# Shaping a minibinder against a HigA antidote protein

The surface our binder covers is a shallow patch of helices and loops, with hydrophobic side chains in the middle and charged ones, mostly acidic, around the rim. It belongs to a HigA-family addiction module antidote protein from Chloroflexota. The structures are computed, as is the direction of every change in binding, and no measurement has confirmed them.

Target sequence: MATEVFESGPVDAPVHPGEILGEELEARGLSPRELALQMGRPARAIVEIVRCRRAISPTTALDLERVLGVPARLWMNLQAFYSLDMARLRRENTA

Starting binder, 87 residues: MSEEEKEYTVEDFREDIKEAINGKGIETFPEDWGELLKDVDEDLARALFSVFKEAFKEAKTHKQFRRLEFALGWFVDLLKEAEAANQ

Structure prediction before any mutation:
């Protein structure tokens, strides 16, 4: 029997900024489509961010600041951490 | 639903930071933090930053650290806005 069991749940994975955005929208009772309308952006772009399939661009971060009141730099920091974490993980998996 | 005795305190702040670490979002915190910071002095500011110091010691996962960094960054921006408004 060569099975191993982790003691405390899943391995830490990189955190996409869409996870944090999704939590903020849920707390506000705001859907991604409603957010996109307030931002003047296509709903698809925001839905893809919340589903963690699209990066937050600087333009999007500025629109999030205007609509949600959260400083744009905080969104860009989350994106930068995610991008670095993913790049490191990819290098480890191909080594 | 009386609200006459409900003031936002350092302990309320501590509980809010714990909730933020666990993914509850912080959309209502800027309003409460803004009111708290209008009257901030050095002792209160130290107490509030100590809440964050304690929370960083308690965080264990990448997601918890990102949530906490997010909350702290917003708090710092609100503090800077309050200080600028007092000049």
């Amino acid at each position: 029997m060569a099975t191993e069991v982790f003691e405390s749940g899943p391995v830490d994975a990189p955190v996409h900024p869409g996870e944090i955005l999704g939590e903020e929208l849920e707390a506000r009772g705001l859907s991604p489509r409603e957010l996109a309308l307030q931002m003047g952006r296509p709903a698809r772009a925001i839905v893809e961010i919340v589903r963690c399939r699209r990066a937050i661009s600087p333009t999007t971060a500025l629109d999030l600041e205007r609509v949600l009141g959260v400083p744009a730099r905080l969104w860009m920091n989350l994106q930068a951490f995610y991008s670095l974490d993913m790049a490191r993980l990819r290098r480890e998996n191909t080594a | 639903m009386s609200e006459e005795e409900k003031e936002y305190t350092v302990e309320d702040f501590r509980e809010d930071i714990k909730e933020a670490i666990n993914g509850k979002g912080i959309e209502t915190f800027p309003e409460d933090w803004g009111e708290l910071l209008k009257d901030v002095d050095e002792d209160l500011a130290r107490a509030l930053f100590s809440v964050f110091k304690e929370a960083f010691k308690e965080a264990k996962t990448h997601k918890q650290f990102r949530r906490l960094e997010f909350a702290l960054g917003w708090f710092v921006d609100l503090l800077k806005e309050a200080e600028a408004a007092n000049q």

The binder lays its fourth helix across this patch, while a loop carrying positions 26 and 27 reaches the target's E24. Each design is compared with the parent, the best design so far. Swaps always refer to the binder.

## K63Y, R66L and E69A

Our first design combines K63Y, R66L and E69A, and comes out behind in the prediction. In the parent, K63 and R66 form salt bridges with the target's E19 and D85, while E69 only grazes its F81. The variant cannot be placed reliably on the target. Losing positive charge beside an acidic rim is a plausible cause, but we cannot separate the swaps.

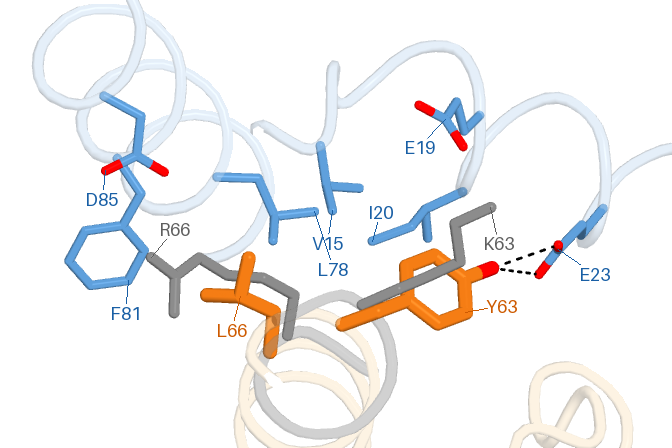
R66L and K63Y near the target's V15, E19, L78, F81 and D85, with old side chains gray, new ones orange and target residues blue. Each close-up shows one of several predicted models, with close polar atoms joined by dashes; a bond that most other predictions lack is treated as absent in the text.

## I26F

With I26F, the design comes out ahead in the prediction and becomes the parent. Either residue hydrogen-bonds to the target's E24 through its backbone. Elsewhere, the binder's H62 gains contact with the target's A13 and V15, while its F70 loses touch with E24. The benefit may therefore be indirect.

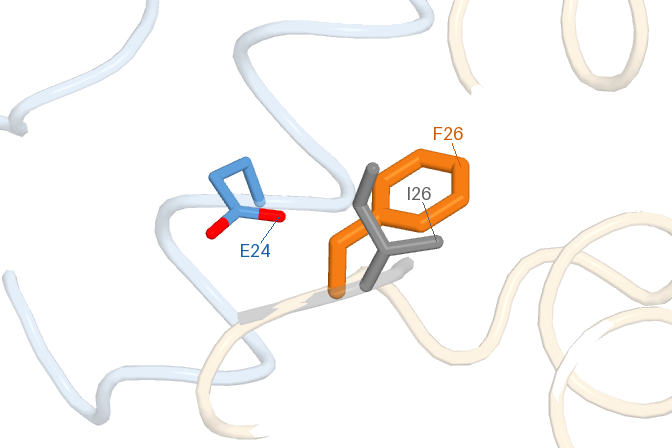
I26F beside the target's E24.

## E27A and H62Q

Next come E27A and H62Q, which together come out ahead in the prediction and are carried forward. The loop glutamate rests against the target's A27 and R28; alanine instead offers a backbone hydrogen bond to E24. On the helix, glutamine keeps the histidine's contacts with target residues V15 and D85 but gives up D12 and A13. Removing an acid near E24 could help, though either swap might be responsible.

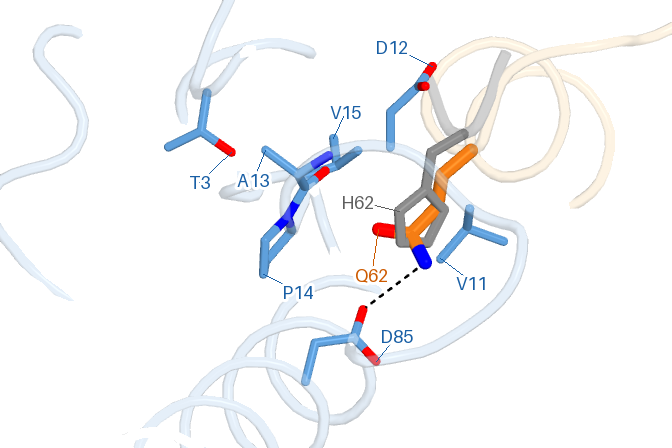
H62Q with the target's D12, A13, V15 and D85.

## G23A, F26Y and R66E

Combine G23A, F26Y and R66E, and the design comes out far behind in the prediction. No dependable binding arrangement emerges. The first two swaps alter the loop near the target's E23 and E24. The third puts an acid where arginine pairs with the target's D85, so repulsion is one suspect.

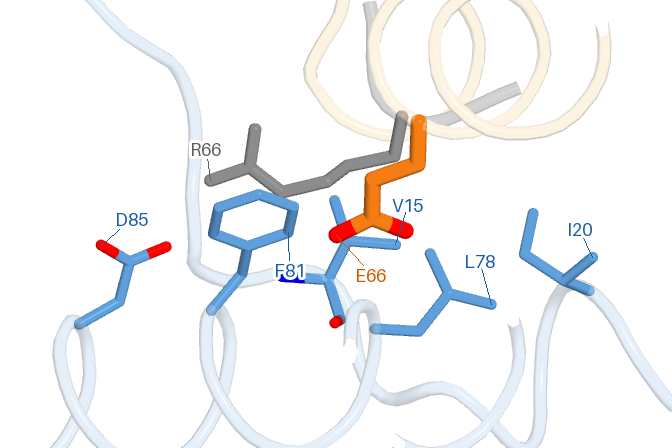
R66E, laid onto the parent's pose, near the target's V15, L78, F81 and D85.

## F26I, W74N and D77E

F26I, W74N and D77E come out ahead in the prediction, giving us a new parent. Position 26 returns to isoleucine with its backbone bond intact. The tryptophan covers the target's V70, P71 and L74, whereas asparagine touches only L74. The longer acid at 77 keeps the salt bridge to the target's R73 and also reaches P71, and the binder's F70 regains E24. We cannot assign the credit, but a large ring at 74 seems dispensable in this combination.

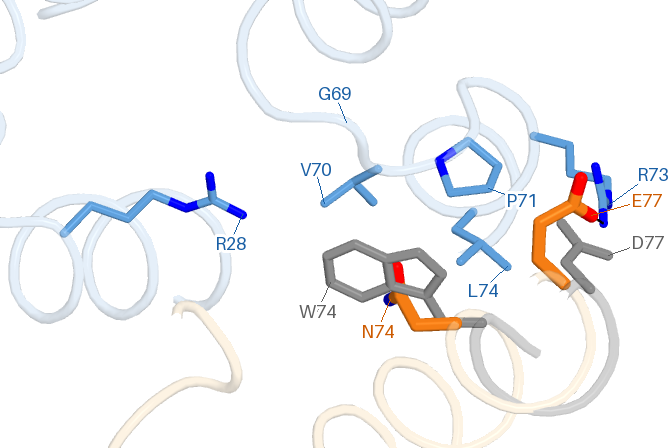
W74N and D77E with the target's V70, P71, R73 and L74.

## A27L and R66Y

The pair A27L and R66Y comes out far behind in the prediction. Leucine scarcely reaches the target's E24, and the backbone bonds from binder positions 26 and 27 disappear. Tyrosine trades the salt bridge with the target's D85 for a hydrogen bond and loses L78. Both ends of the change look costly, suggesting a poorer fit for loop and helix alike.

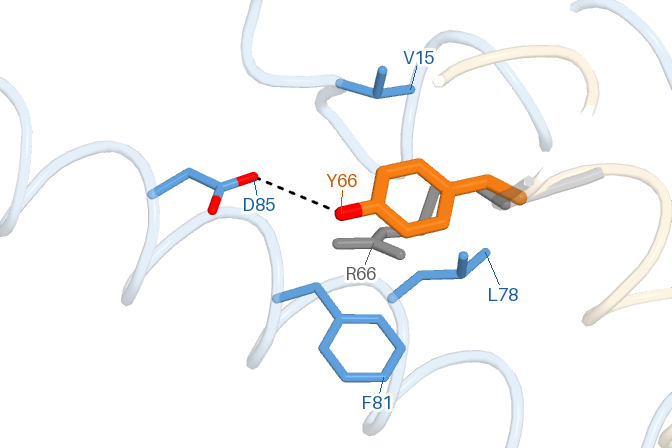
R66Y with the target's V15, L78, F81 and D85.

## K63R and F70M

With K63R and F70M, we again come out far behind in the prediction. Arginine keeps the lysine's salt bridge to the target's E19 but loses E23 and V15. The binder's F70 sits among the target's I20, E24, V70, L74, W75 and L78, and methionine no longer reaches E24 or V70. A flexible chain may fill this hollow less well than a flat ring, although the swaps are not tested apart.

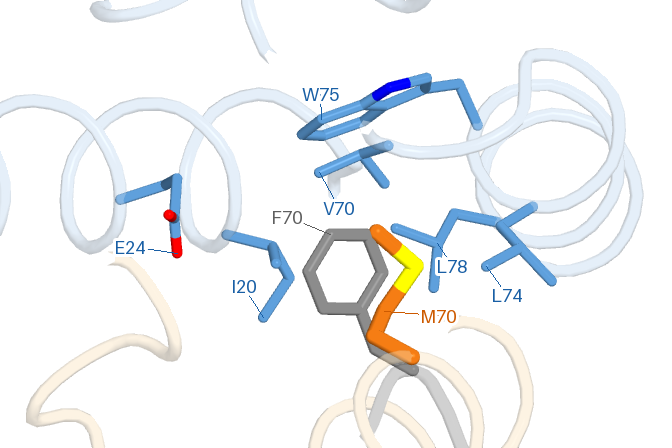
F70M among the target's I20, E24, V70, L74, W75 and L78.

## R66Q

R66Q, on its own, comes out behind in the prediction. Glutamine still lies against the target's V15, L78 and F81, but the salt bridge with D85 is gone. Since the packing partners stay the same, we can infer that arginine's charge contributes.

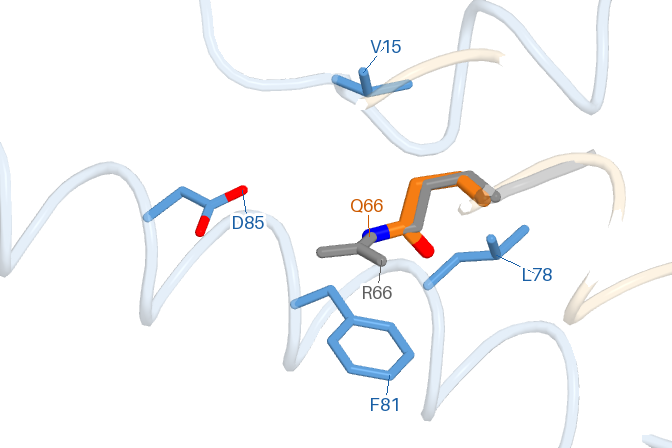
R66Q with the target's V15, L78, F81 and D85.

## E69N

The E69N design comes out behind in the prediction. Glutamate brushes the target's F81, and asparagine brushes its F6 instead. Such faint contacts do not explain the result. Asparagine is less suited to helices, which might matter here.

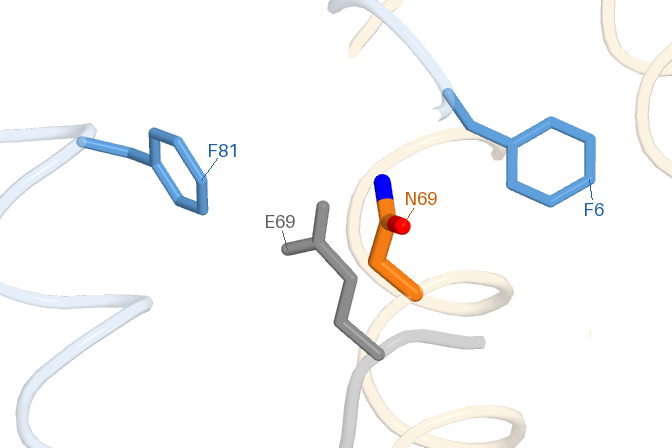
E69N with the target's F6 and F81.

## R66E

Now take R66E alone: in the prediction, it comes out behind. Glutamate keeps the target's V15, loses L78 and F81, and brings a negative charge close to D85. This fits the idea that the position wants both a long nonpolar stem and a positive tip.

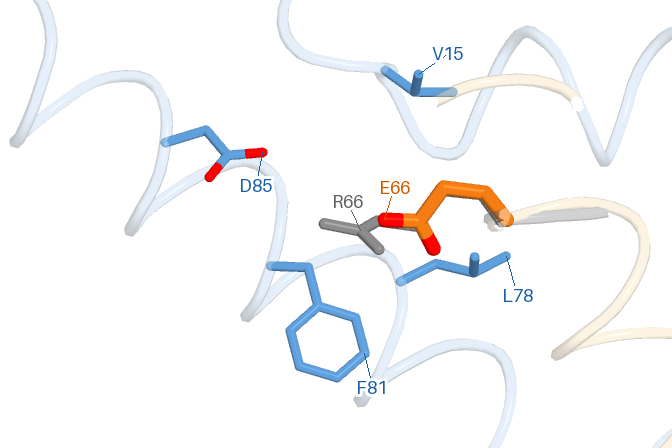
R66E with the target's V15, L78, F81 and D85.

## I21M, D39N and F65I

Together, I21M, D39N and F65I come out ahead in the prediction, and all three are kept. They sit in the first helix, a loop and the fourth helix, respectively. None holds a lasting contact with the target before or after, so the interface offers no explanation. The binder's own packing or charge may be involved.

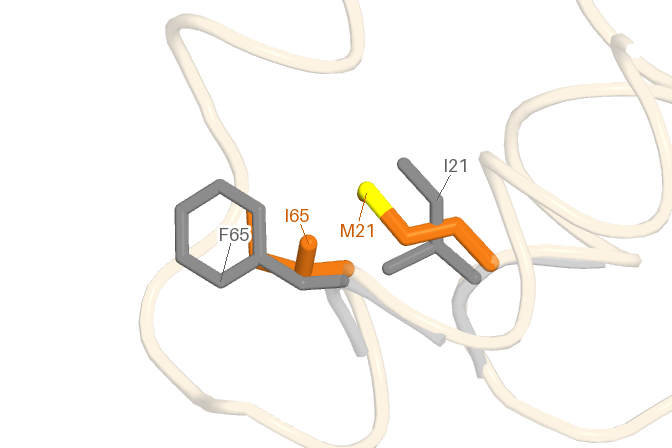
I21M and F65I, with no target residue close enough to be drawn.

## F29K

F29K comes out ahead in the prediction and becomes the parent. Neither side chain at this second-helix position steadily touches the target. Elsewhere, the binder's A27 gains a backbone hydrogen bond to the target's R28, while its K63 loses packing against E19 and the salt bridge to E23. Perhaps the loop settles differently, or extra positive charge suits the acidic surface.

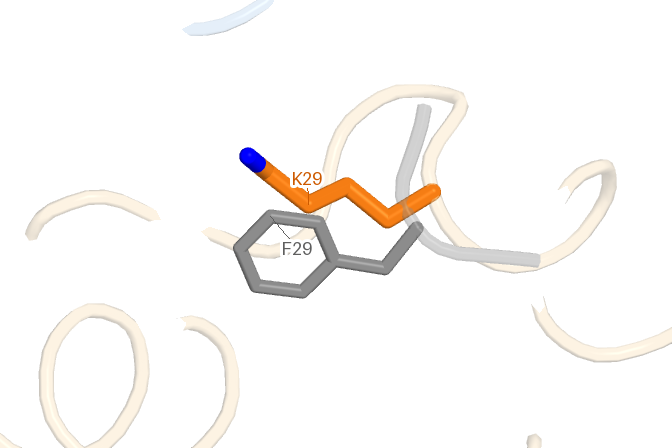
F29K, with no target residue close enough to be drawn.

## G23S, K63E and R66N

The design with G23S, K63E and R66N comes out far behind in the prediction, and its position on the target is uncertain. Serine replaces a loop glycine that skims the target's E23. Glutamate reverses the charge that pairs with the target's E19, and asparagine shortens the side chain lying across V15, L78 and F81. Any of these could contribute.

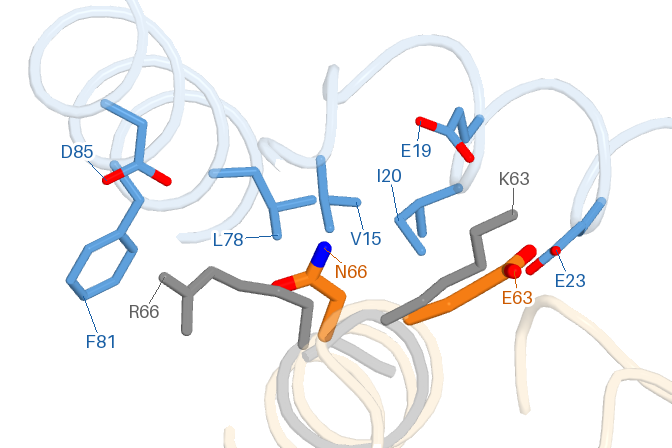
R66N and K63E, laid onto the parent's pose, near the target's V15, E19, L78, F81 and D85.

## R67H

A single swap, R67H, comes out far behind in the prediction. Arginine forms a salt bridge with the target's E23. Histidine, shorter and mostly neutral, makes a hydrogen bond there and touches I20, while the binder's K63 picks up a salt bridge to E23. Apparently these new contacts cannot replace the arginine's charge pair.

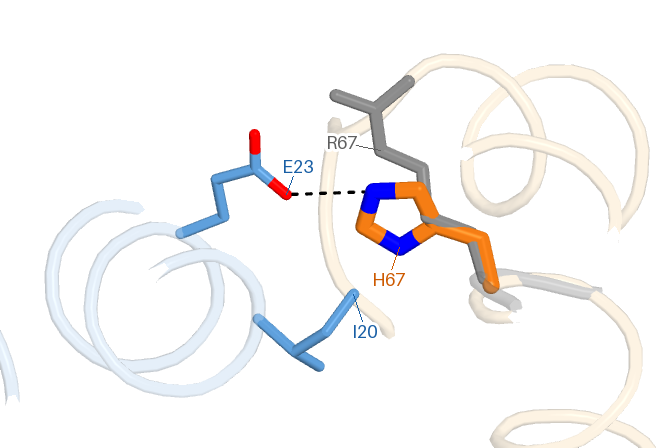
R67H with the target's I20 and E23.

## I26L

I26L comes out about level with the parent in the prediction, so isoleucine stays. Leucine preserves the backbone bond to the target's E24 and adds some packing against it. That is consistent with a contact that depends chiefly on the main chain.

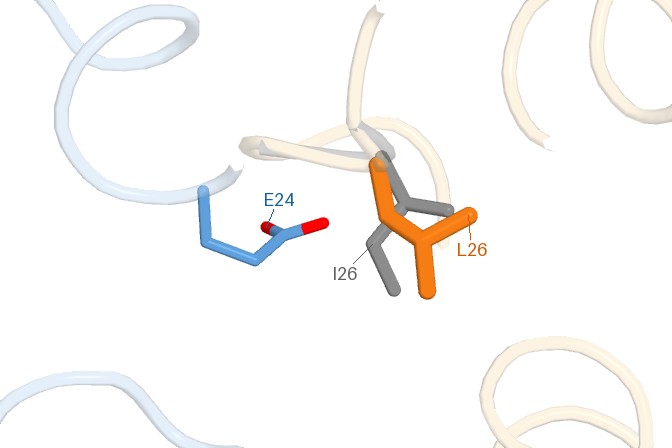
I26L beside the target's E24.

## Q62R and F70H

Put Q62R with F70H, and the design comes out far behind in the prediction. Arginine keeps the target's V15 and adds contacts with D12 and a salt bridge to D85. Histidine, however, loses the target's V70, L74 and L78, and the binder's N74 also leaves L74. A smaller, polar ring in a hydrophobic hollow is the likelier culprit, though neither swap is isolated.

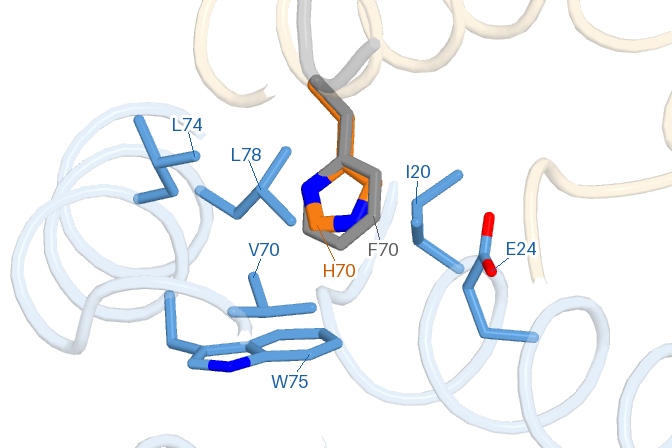
F70H among the target's I20, E24, V70, L74, W75 and L78.

## G73V

With G73V, the design comes out far behind in the prediction. This fourth-helix glycine hardly touches the target's L74, whereas valine presses against it. The added contact may amount to crowding, with a branched side chain holding the helix away from the surface.

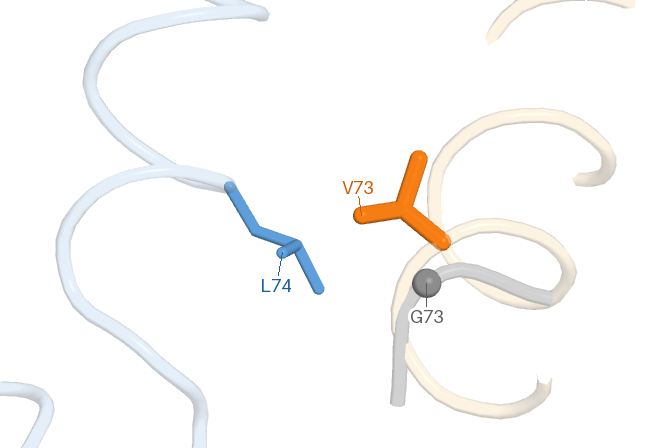
G73V beside the target's L74.

## The resulting binder

The best design overall is the one made by F29K. It comes out far ahead of the start in the prediction, with a confidently modelled interface. It carries I21M, E27A, F29K, D39N, H62Q, F65I, W74N and D77E, with position 26 back at isoleucine.

Final sequence: MSEEEKEYTVEDFREDIKEAMNGKGIATKPEDWGELLKNVDEDLARALFSVFKEAFKEAKTQKQIRRLEFALGNFVELLKEAEAANQ

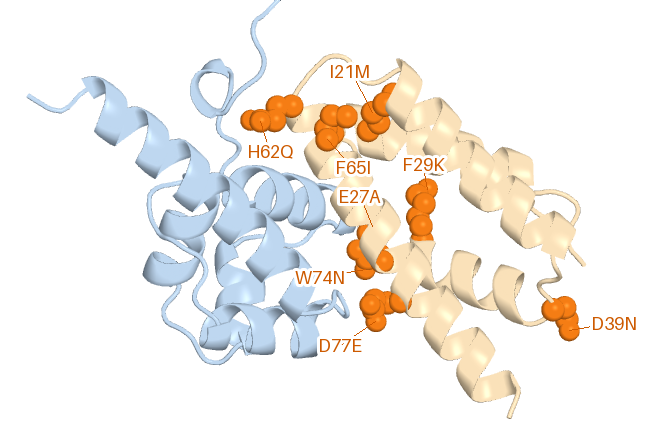
The whole final complex, with the target pale blue, the binder pale orange and side chains that differ from the start as orange spheres.

## What this target wants

The predictions favor a helix with a hydrophobic aromatic ring at binder position 70, seated among the target's I20, V70, L74, W75 and L78. Designs with methionine or histidine there fare poorly, though each carries another swap.

Around that ring, they favor long, positive side chains. The binder's R67 pairs with the target's E23, and its K63 with E19, although 63 is never changed alone. The binder's R66 lies across the target's V15, L78 and F81; its salt bridge to D85 appears in earlier models but not the final one.

In the loop, the favored designs use the backbone of binder positions 26 and 27 to hold the target's E24 and R28, with alanine at 27 and some freedom at 26. At the edges, the binder's Q62, N74 and E77 rest against the target's V15, L74 and P71.

The predictions argue against glutamine or an acid at binder position 66, histidine at 67, asparagine at 69 and valine in place of the glycine at 73. Positions away from the interface also deserve attention, since swaps there can improve predicted binding without touching the target.